The target is a toxin from Novosphingobium.

Target sequence: MRVLEFSRAAVADLARIWRYSSANWGAQQADCYARELRYACRQLADGRKIGRMTIAQDGMFKLRSGAHMIYYRMTTKQVTVIRVLHAKQDVDRHL

Starting nanobody, numbered sequentially rather than by an antibody scheme: EVQLLESGGGLVQAGDSLRLSCAASGRTSSILAMGWFRQAPGKEREFVAAITRFLEITYYADSVKGRFTISRDNAKNTVYLQMNSLKPEDTAIYYCAAARDVGDSGFLEEKDYDYWGQGTQVTVSS

In silico complex, binder last:
Amino acid sequence: MRVLEFSRAAVADLARIWRYSSANWGAQQADCYARELRYACRQLADGRKIGRMTIAQDGMFKLRSGAHMIYYRMTTKQVTVIRVLHAKQDVDRHL
Amino acid sequence: EVQLLESGGGLVQAGDSLRLSCAASGRTSSILAMGWFRQAPGKEREFVAAITRFLEITYYADSVKGRFTISRDNAKNTVYLQMNSLKPEDTAIYYCAAARDVGDSGFLEEKDYDYWGQGTQVTVSS
């Protein structure tokens, strides 16, 4: 089982997601959505899910959770979440 | 406005445990993280632990890892610091702090926090 870590950029992404969700659907729904993101991150660390490898960097993976894409790196002992970006934003960047 | 009230400090012997509480009141819906700092006599105030609202990500100073545990209750307005295996070097005034945003150093420095409690004394005798 791998240790789950978050980069400073990922923490900032998550704060932005929570604020947006809270403003649009309220704090309870924002907390519920955050729990879903946490569960997805835990599944990556537990090895129950593996994301797709990205083209941008060797060793970088992505996994969709709800409306967001979790970008992470993985070693034998650690999963590090690097960024959490809106899935539509990721699609827009392929234009 | 956010107000923070610490409680649970006191005098204990080395090896004992103590649990600090910090209750937040006011406009608490804007808080993204809460943490604990401490200041020993003659020293600068230093980071102890922090916990985020989203995903409950925790941070600890190296000097307390494995001994202290920060947690948040289900009501979301109170954080706790469970301090186990206390040492005389843990003697300090413990301050609760709250942040509305992710600061430049994450949540690891005083400047990252917008609101502060008045502190609670913890004294660990040998």

All structures and binding outcomes here are computed predictions, and none comes from an assay.

Trial 1. The binder's S105, in CDR3, grazes the target's R8. If the budget covers only variants predicted to improve binding, does S105->T qualify?

Result: It doesn't; predicted binding is flat, and the starting design remains the parent sequence. Threonine grazes R8 too, so its extra methyl seems to add little. The binder's L32 loses contact with target A15 at no evident cost.

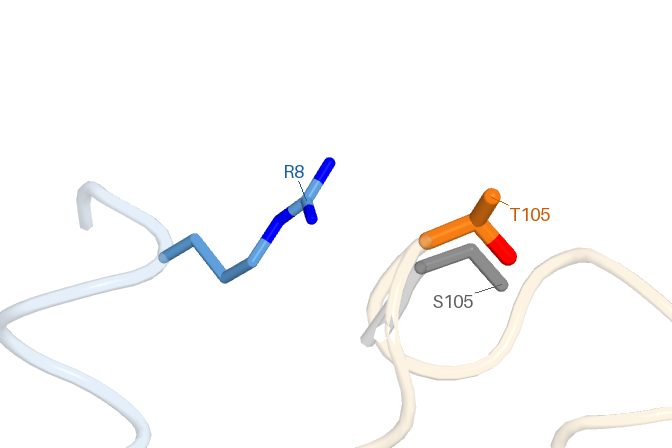
S105->T beside target R8, with the old side chain gray, the new one orange and target residues blue. Only one of the repeated predictions is pictured each time, with dashes for its possible hydrogen bonds; the text follows the consensus of the predictions, so the two can differ.

Trial 2. The binder's F54, in CDR2, rests against target V11, L14, A15 and W18. Is predicted binding weaker or stronger with F54->R?

Result: Much weaker. The variant cannot be placed reliably on the target. These helix residues form a hydrophobic patch, which probably accommodates a charged group poorly.

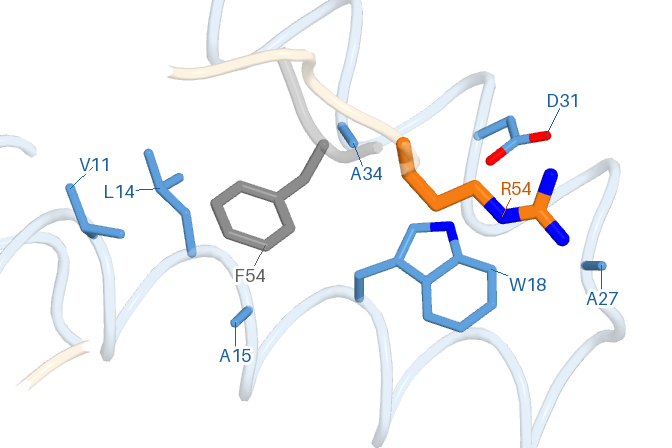
F54->R with target V11, L14, A15 and W18.

Trial 3. The binder's R100, in CDR3, shares a backbone hydrogen bond with target R19. Does R100->E impair predicted binding?

Result: No; it is left about intact, and the parent sequence stays. The hydrogen bond survives the charge reversal, suggesting that a positive charge is unnecessary here. Binder L32 again slips off target A15.

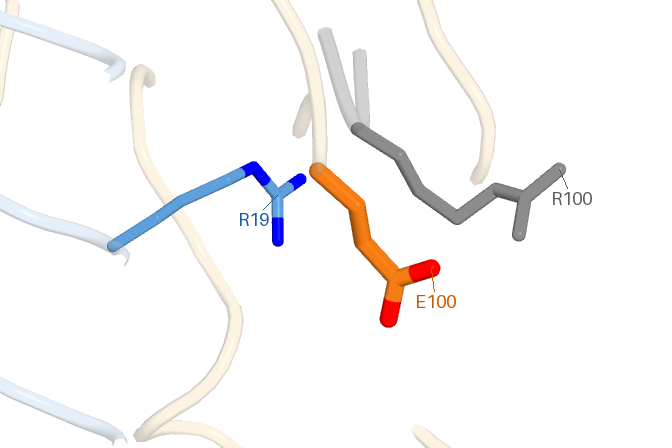
R100->E beside target R19.

Trial 4. Which direction does predicted binding move with S105->A, which removes the hydroxyl from the binder serine that brushes target R8?

Result: Nowhere; it stays about flat, and the mutation is not kept. A105 gains a backbone hydrogen bond with R8, while binder L32 loses target A15. The hydroxyl appears dispensable.

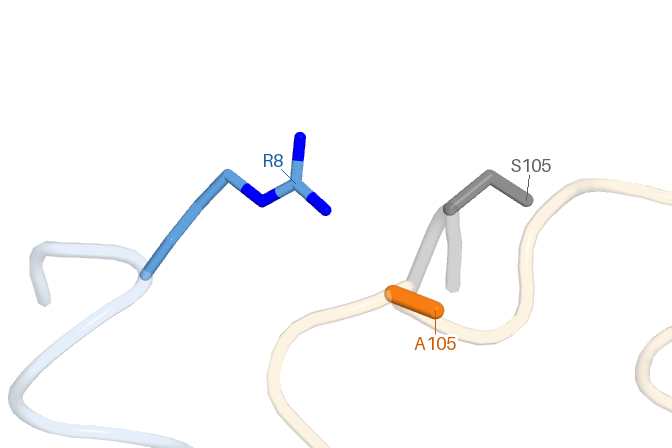
S105->A near target R8, with the old binder laid onto the new pose.

Trial 5. The binder's L32, in CDR1, lies against target A15, W18 and R19. Is the L32->G variant predicted to be a stronger binder?

Result: No, it is weaker, with an uncertain pose. Glycine probably leaves this stretch of helix uncovered and may loosen the loop.

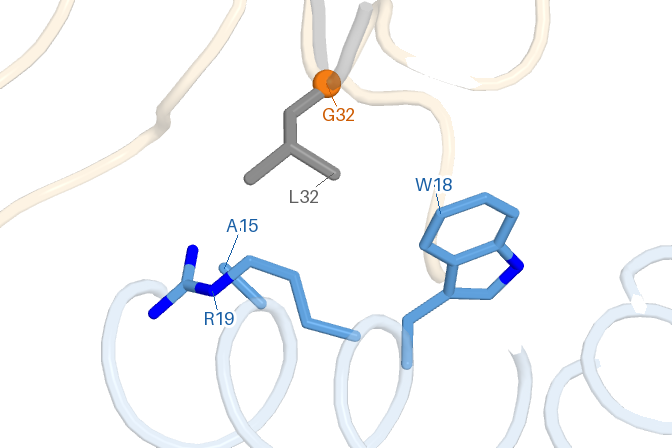
L32->G with target A15, W18 and R19.

Trial 6. If L32->Y put an aromatic ring where the binder's leucine meets target A15, W18 and R19, would predicted binding suffer?

Result: Yes, it would, and no dependable pose emerges. Since both glycine and tyrosine fall short, the site may favor a nonpolar side chain of leucine's size and shape.

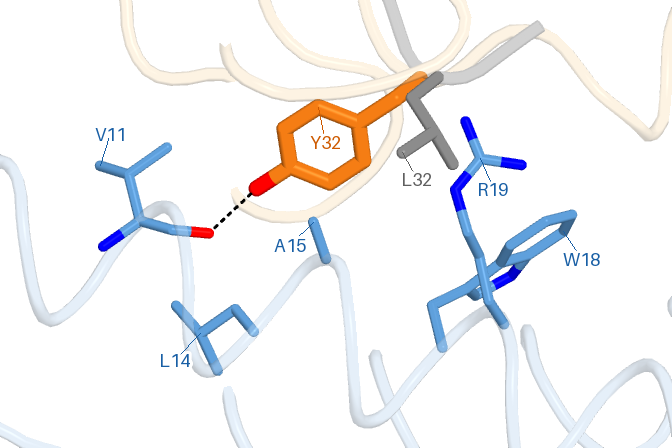
L32->Y with target A15, W18 and R19.

Trial 7. Binder S29, Y59 and S105 lightly touch target W18, V11 and R8, respectively. Does S29->N/Y59->F/S105->Y make the cut as a predicted improvement?

Result: It doesn't; binding is about level, so the parent sequence stands. Y105 settles against R8, N29 grazes W18 and target A27, and F59 still only brushes V11. Binder L32 loses target A15. These peripheral changes may matter little or may cancel out.

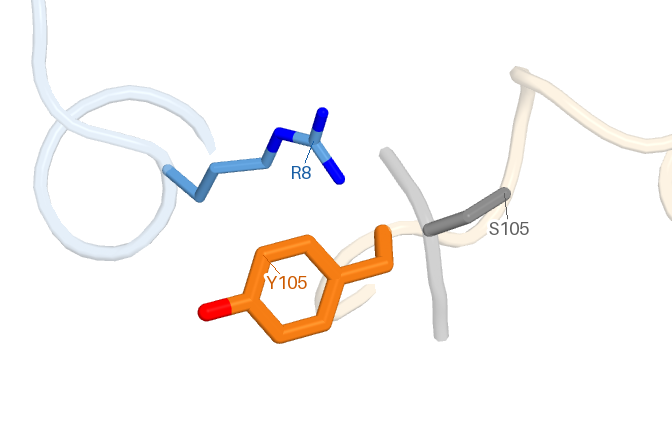
S105->Y beside target R8.

Trial 8. Binder R53 leans on target W18 and forms a salt bridge with target D31. Binder D104 has a backbone hydrogen bond with target R8, which binder S105 skims. Is R53->K/D104->L/S105->N predicted to bind more weakly or more strongly?

Result: More weakly, and its placement is unclear. Lysine keeps the charge but lacks arginine's flat guanidinium, which suits both aromatic rings and carboxylates. That could matter, though either CDR3 mutation might be responsible.

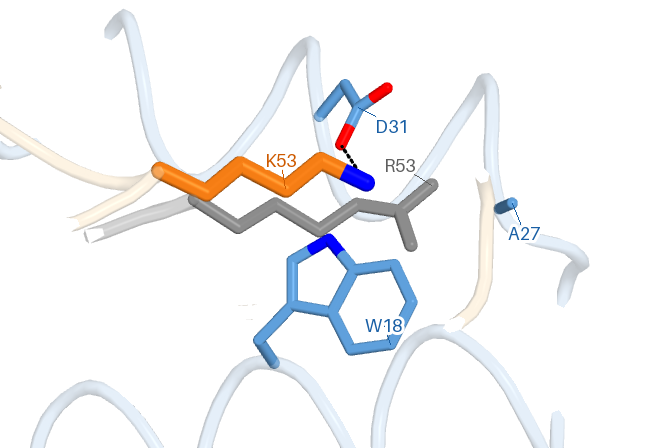
R53->K with target W18, A27 and D31.

Trial 9. Binder S30 just reaches target R19, F54 covers the hydrophobic patch, and V102 brushes target V11, A12 and A15. Does S30->D/F54->Y/V102->T impair predicted binding?

Result: Yes, severely, leaving no trustworthy pose. All three mutations add polarity, two of them beside nonpolar target surface. Burying unpaired polar groups is a plausible cost, but the shares cannot be separated here.

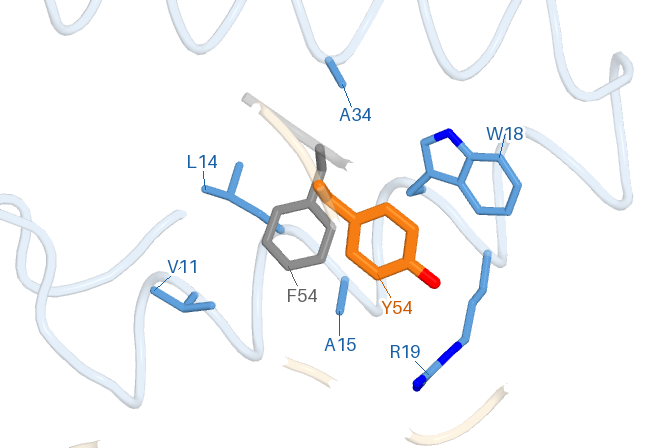
F54->Y with target V11, L14, A15 and W18.

Trial 10. Binder L32 contacts target A15, W18 and R19, I57 sits against target F6 on a strand, and R100 has its backbone hydrogen bond with R19. Which way does predicted binding move with L32->G/I57->M/R100->P?

Result: Sharply downward, with the pose unresolved. L32->G is already unfavorable alone. Proline may also distort CDR3, and methionine may fit F6 less well, but neither is tested separately.

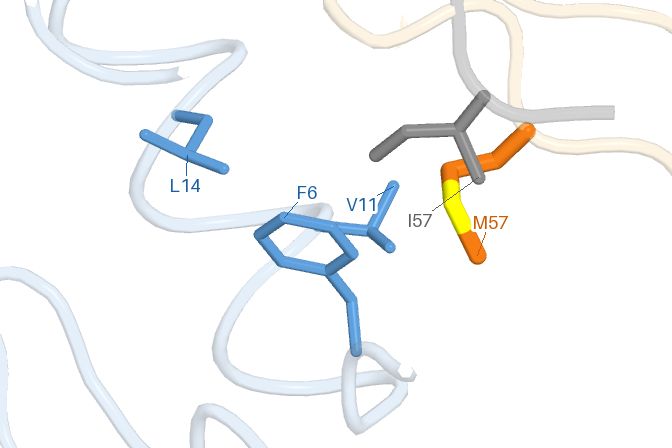
I57->M with target F6, V11 and L14.

Trial 11. F54->Y alone adds a hydroxyl to the binder ring facing target V11, L14, A15 and W18. Is this variant a stronger binder in the prediction?

Result: No, it is weaker and cannot be positioned with confidence. As with arginine, the patch seems to disfavor a polar tip. The drop is smaller than in trial 9, hinting that S30->D, V102->T or both added to that loss.

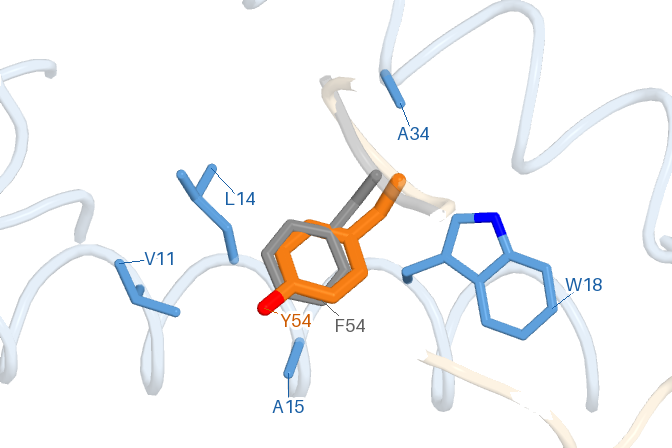
F54->Y with target V11, L14, A15, W18 and A34.

Trial 12. If S105->V replaced the binder serine at the edge of target R8, would predicted binding suffer?

Result: Yes, it would, and the pose becomes doubtful. The contacts do not explain this, since similarly shaped threonine and nonpolar alanine are both tolerated.

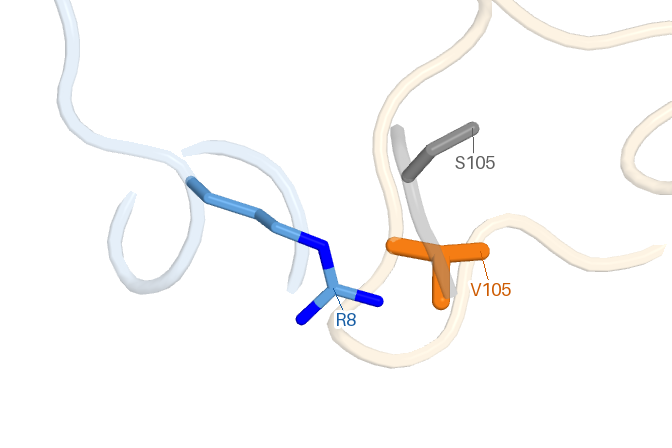
S105->V near target R8, with the variant laid onto the earlier design's pose.

Trial 13. R100->S shortens the binder residue that shares a backbone hydrogen bond with target R19. With room only for predicted gains, does it qualify?

Result: It doesn't; binding goes down, and no firm pose is found. Glutamate is tolerated here, so lost charge is an unlikely cause. A longer side chain may help support the loop.

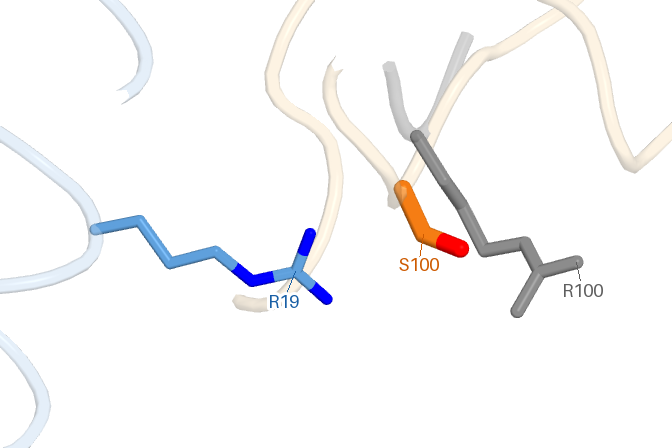
R100->S beside target R19.

Trial 14. Binder S30 grazes target R19, L32 meets target A15, W18 and R19, and I57 contacts target F6. Weaker or stronger in the prediction: the binder with S30->F/L32->M/I57->L?

Result: Weaker, without a settled pose. All three new residues are hydrophobic, so that property alone seems insufficient. Shape may matter, though no single mutation can be blamed.

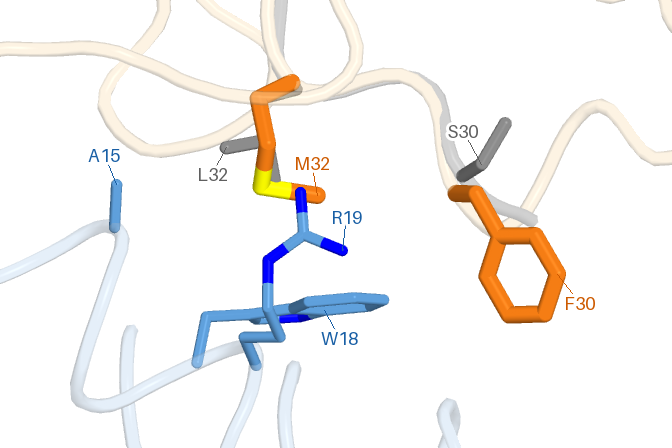
L32->M and S30->F with target A15, W18 and R19.

Trial 15. The binder's G106, in CDR3, makes only glancing contact with target R8. Does G106->L impair predicted binding?

Result: No, it improves it, and this variant becomes the parent sequence. L106 nestles against target R8 and V11, probably covering nonpolar surface that glycine left open, including the hydrocarbon stem of the arginine. Elsewhere, binder L55 gains target L37, and binder L32 loses target A15.

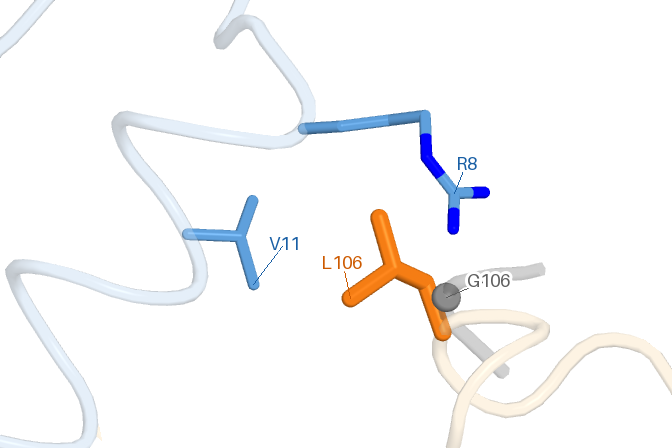
G106->L with target R8 and V11.

Trial 16. Binder I57 rests on target F6, D104 has a backbone hydrogen bond with target R8, and L106 covers R8 and target V11. Where does predicted binding go with I57->L/D104->E/L106->K?

Result: Steeply downward, with no convincing pose, so the parent sequence keeps L106. Lysine would bring a positive charge near R8 and remove the leucine that just helped. That is a reasonable suspect, although I57->L also appeared in the weaker variant of trial 14.

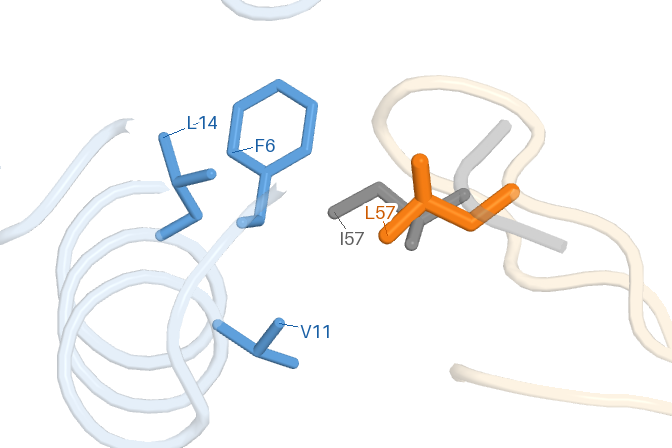
I57->L with target F6, V11 and L14.

Trial 17. Binder F54 covers target V11, L14, A15 and W18. Binder L55 contacts target F6, L14, A34, L37 and R38, with a backbone hydrogen bond to R38. Binder E109 has no consistent target contact. Is F54->P/L55->A/E109->S predicted to be a stronger binder?

Result: Yes, far stronger, and all three mutations enter the parent sequence. P54 retains L14, A15 and W18, while A55 retains A34, R38 and the hydrogen bond. S109 still makes no lasting contact.

Other contacts rearrange. Binder E56 gains a salt bridge with target R35, and binder L32 trades W18 for A15. A backbone hydrogen bond with target R8 appears at binder V102 and disappears at D104. Smaller nonpolar residues may let CDR2 seat better, with proline stiffening the loop, but the gain can be credited only to the set.

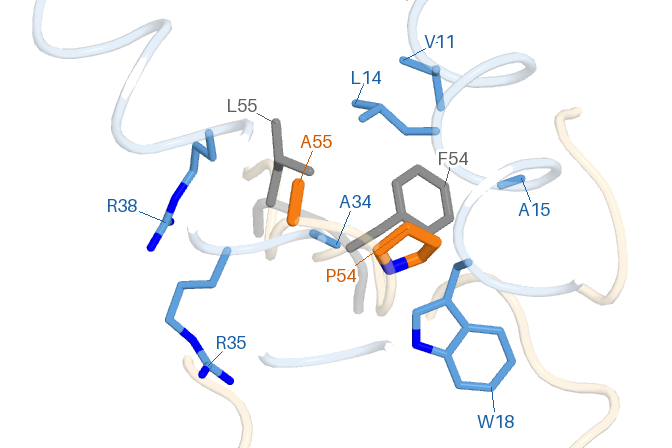
L55->A and F54->P with target L14, A15, W18, A34, R35 and R38.

Trial 18. Binder P54 touches target L14, A15 and W18, and I57 touches target F6. Binder V102 lies against target R8, V11 and A12, with a backbone hydrogen bond to R8. If P54->F/I57->V/V102->I were made, would predicted binding suffer?

Result: Yes, heavily, and the variant is dropped. F54 regains V11 and V57 keeps F6, but I102 now rests on A12 and A15, without the hydrogen bond to R8. Binder L32 swaps A15 for W18 and R19, binder A55 loses target A34, and binder E56 loses its salt bridge with target R35. The bulkier residues at 54 and 102 may shift the binder away from these interactions, though no mutation is isolated.

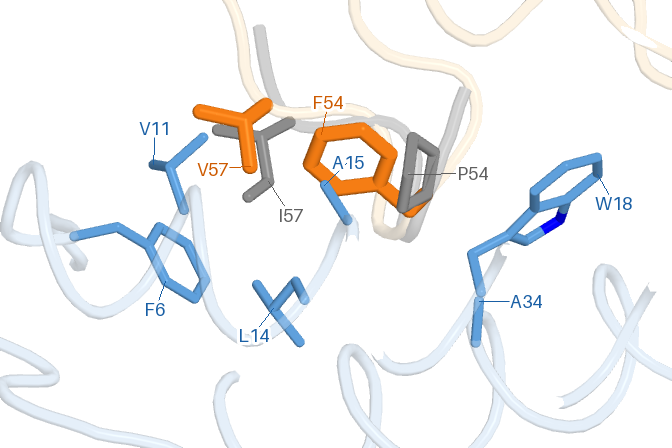
P54->F and I57->V with target F6, V11, L14, A15 and W18.

Trial 19. Binder A55 contacts target A34 and R38, V102 contacts target R8, V11 and A12, and both V102 and G103 share backbone hydrogen bonds with R8. Does A55->R/V102->D/G103->M earn a place in a budget reserved for predicted improvements?

Result: It doesn't; binding falls greatly, and the pose is too uncertain to interpret. Arginine might be repelled by R38, aspartate would put charge against nonpolar surface, and methionine could restrict a turn that glycine permits. Any of these might contribute.

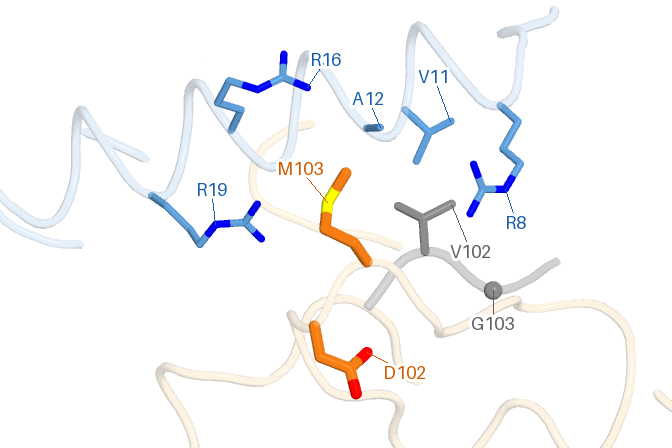
V102->D and G103->M near target R8, V11 and A12, with the variant laid onto the earlier design's pose.

The best design overall comes from trial 17 and carries F54->P/L55->A/G106->L/E109->S. It is predicted to bind far better than the starting nanobody, with a confidently modelled interface.

Final sequence: EVQLLESGGGLVQAGDSLRLSCAASGRTSSILAMGWFRQAPGKEREFVAAITRPAEITYYADSVKGRFTISRDNAKNTVYLQMNSLKPEDTAIYYCAAARDVGDSLFLSEKDYDYWGQGTQVTVSS

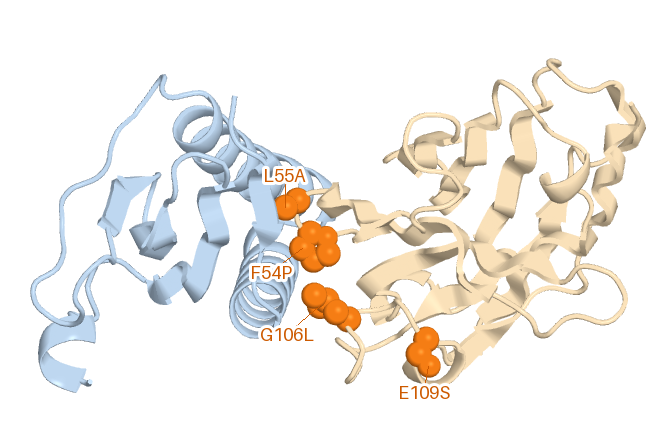
The final complex, with the target pale blue, the binder pale orange and side chains that differ from the start as orange spheres.

The predictions favor a binder that covers the target's helical face with well-fitted nonpolar side chains. In CDR2, that means compact P54 against target L14, A15 and W18, paired with small A55 against target A34 and R38, and with I57 on target F6. Salt bridges flank this core, from binder R53 to target D31 and from binder E56 to target R35. In CDR1, leucine at 32 is preferred to glycine or tyrosine.

In CDR3, the predictions favor leucine at 106 over target R8 and V11, the only gain traced to a single mutation. Binder F107 also covers V11, while V102 and G103 hold R8 through backbone hydrogen bonds.

They disfavor arginine or tyrosine at binder position 54, serine at 100 and valine at 105, although 100 and 105 tolerate other substitutions. More tentatively, since the evidence comes from combined mutations, they argue against charge at 55, 102 or 106 and against replacing R53, I57 or V102, even with close chemical relatives.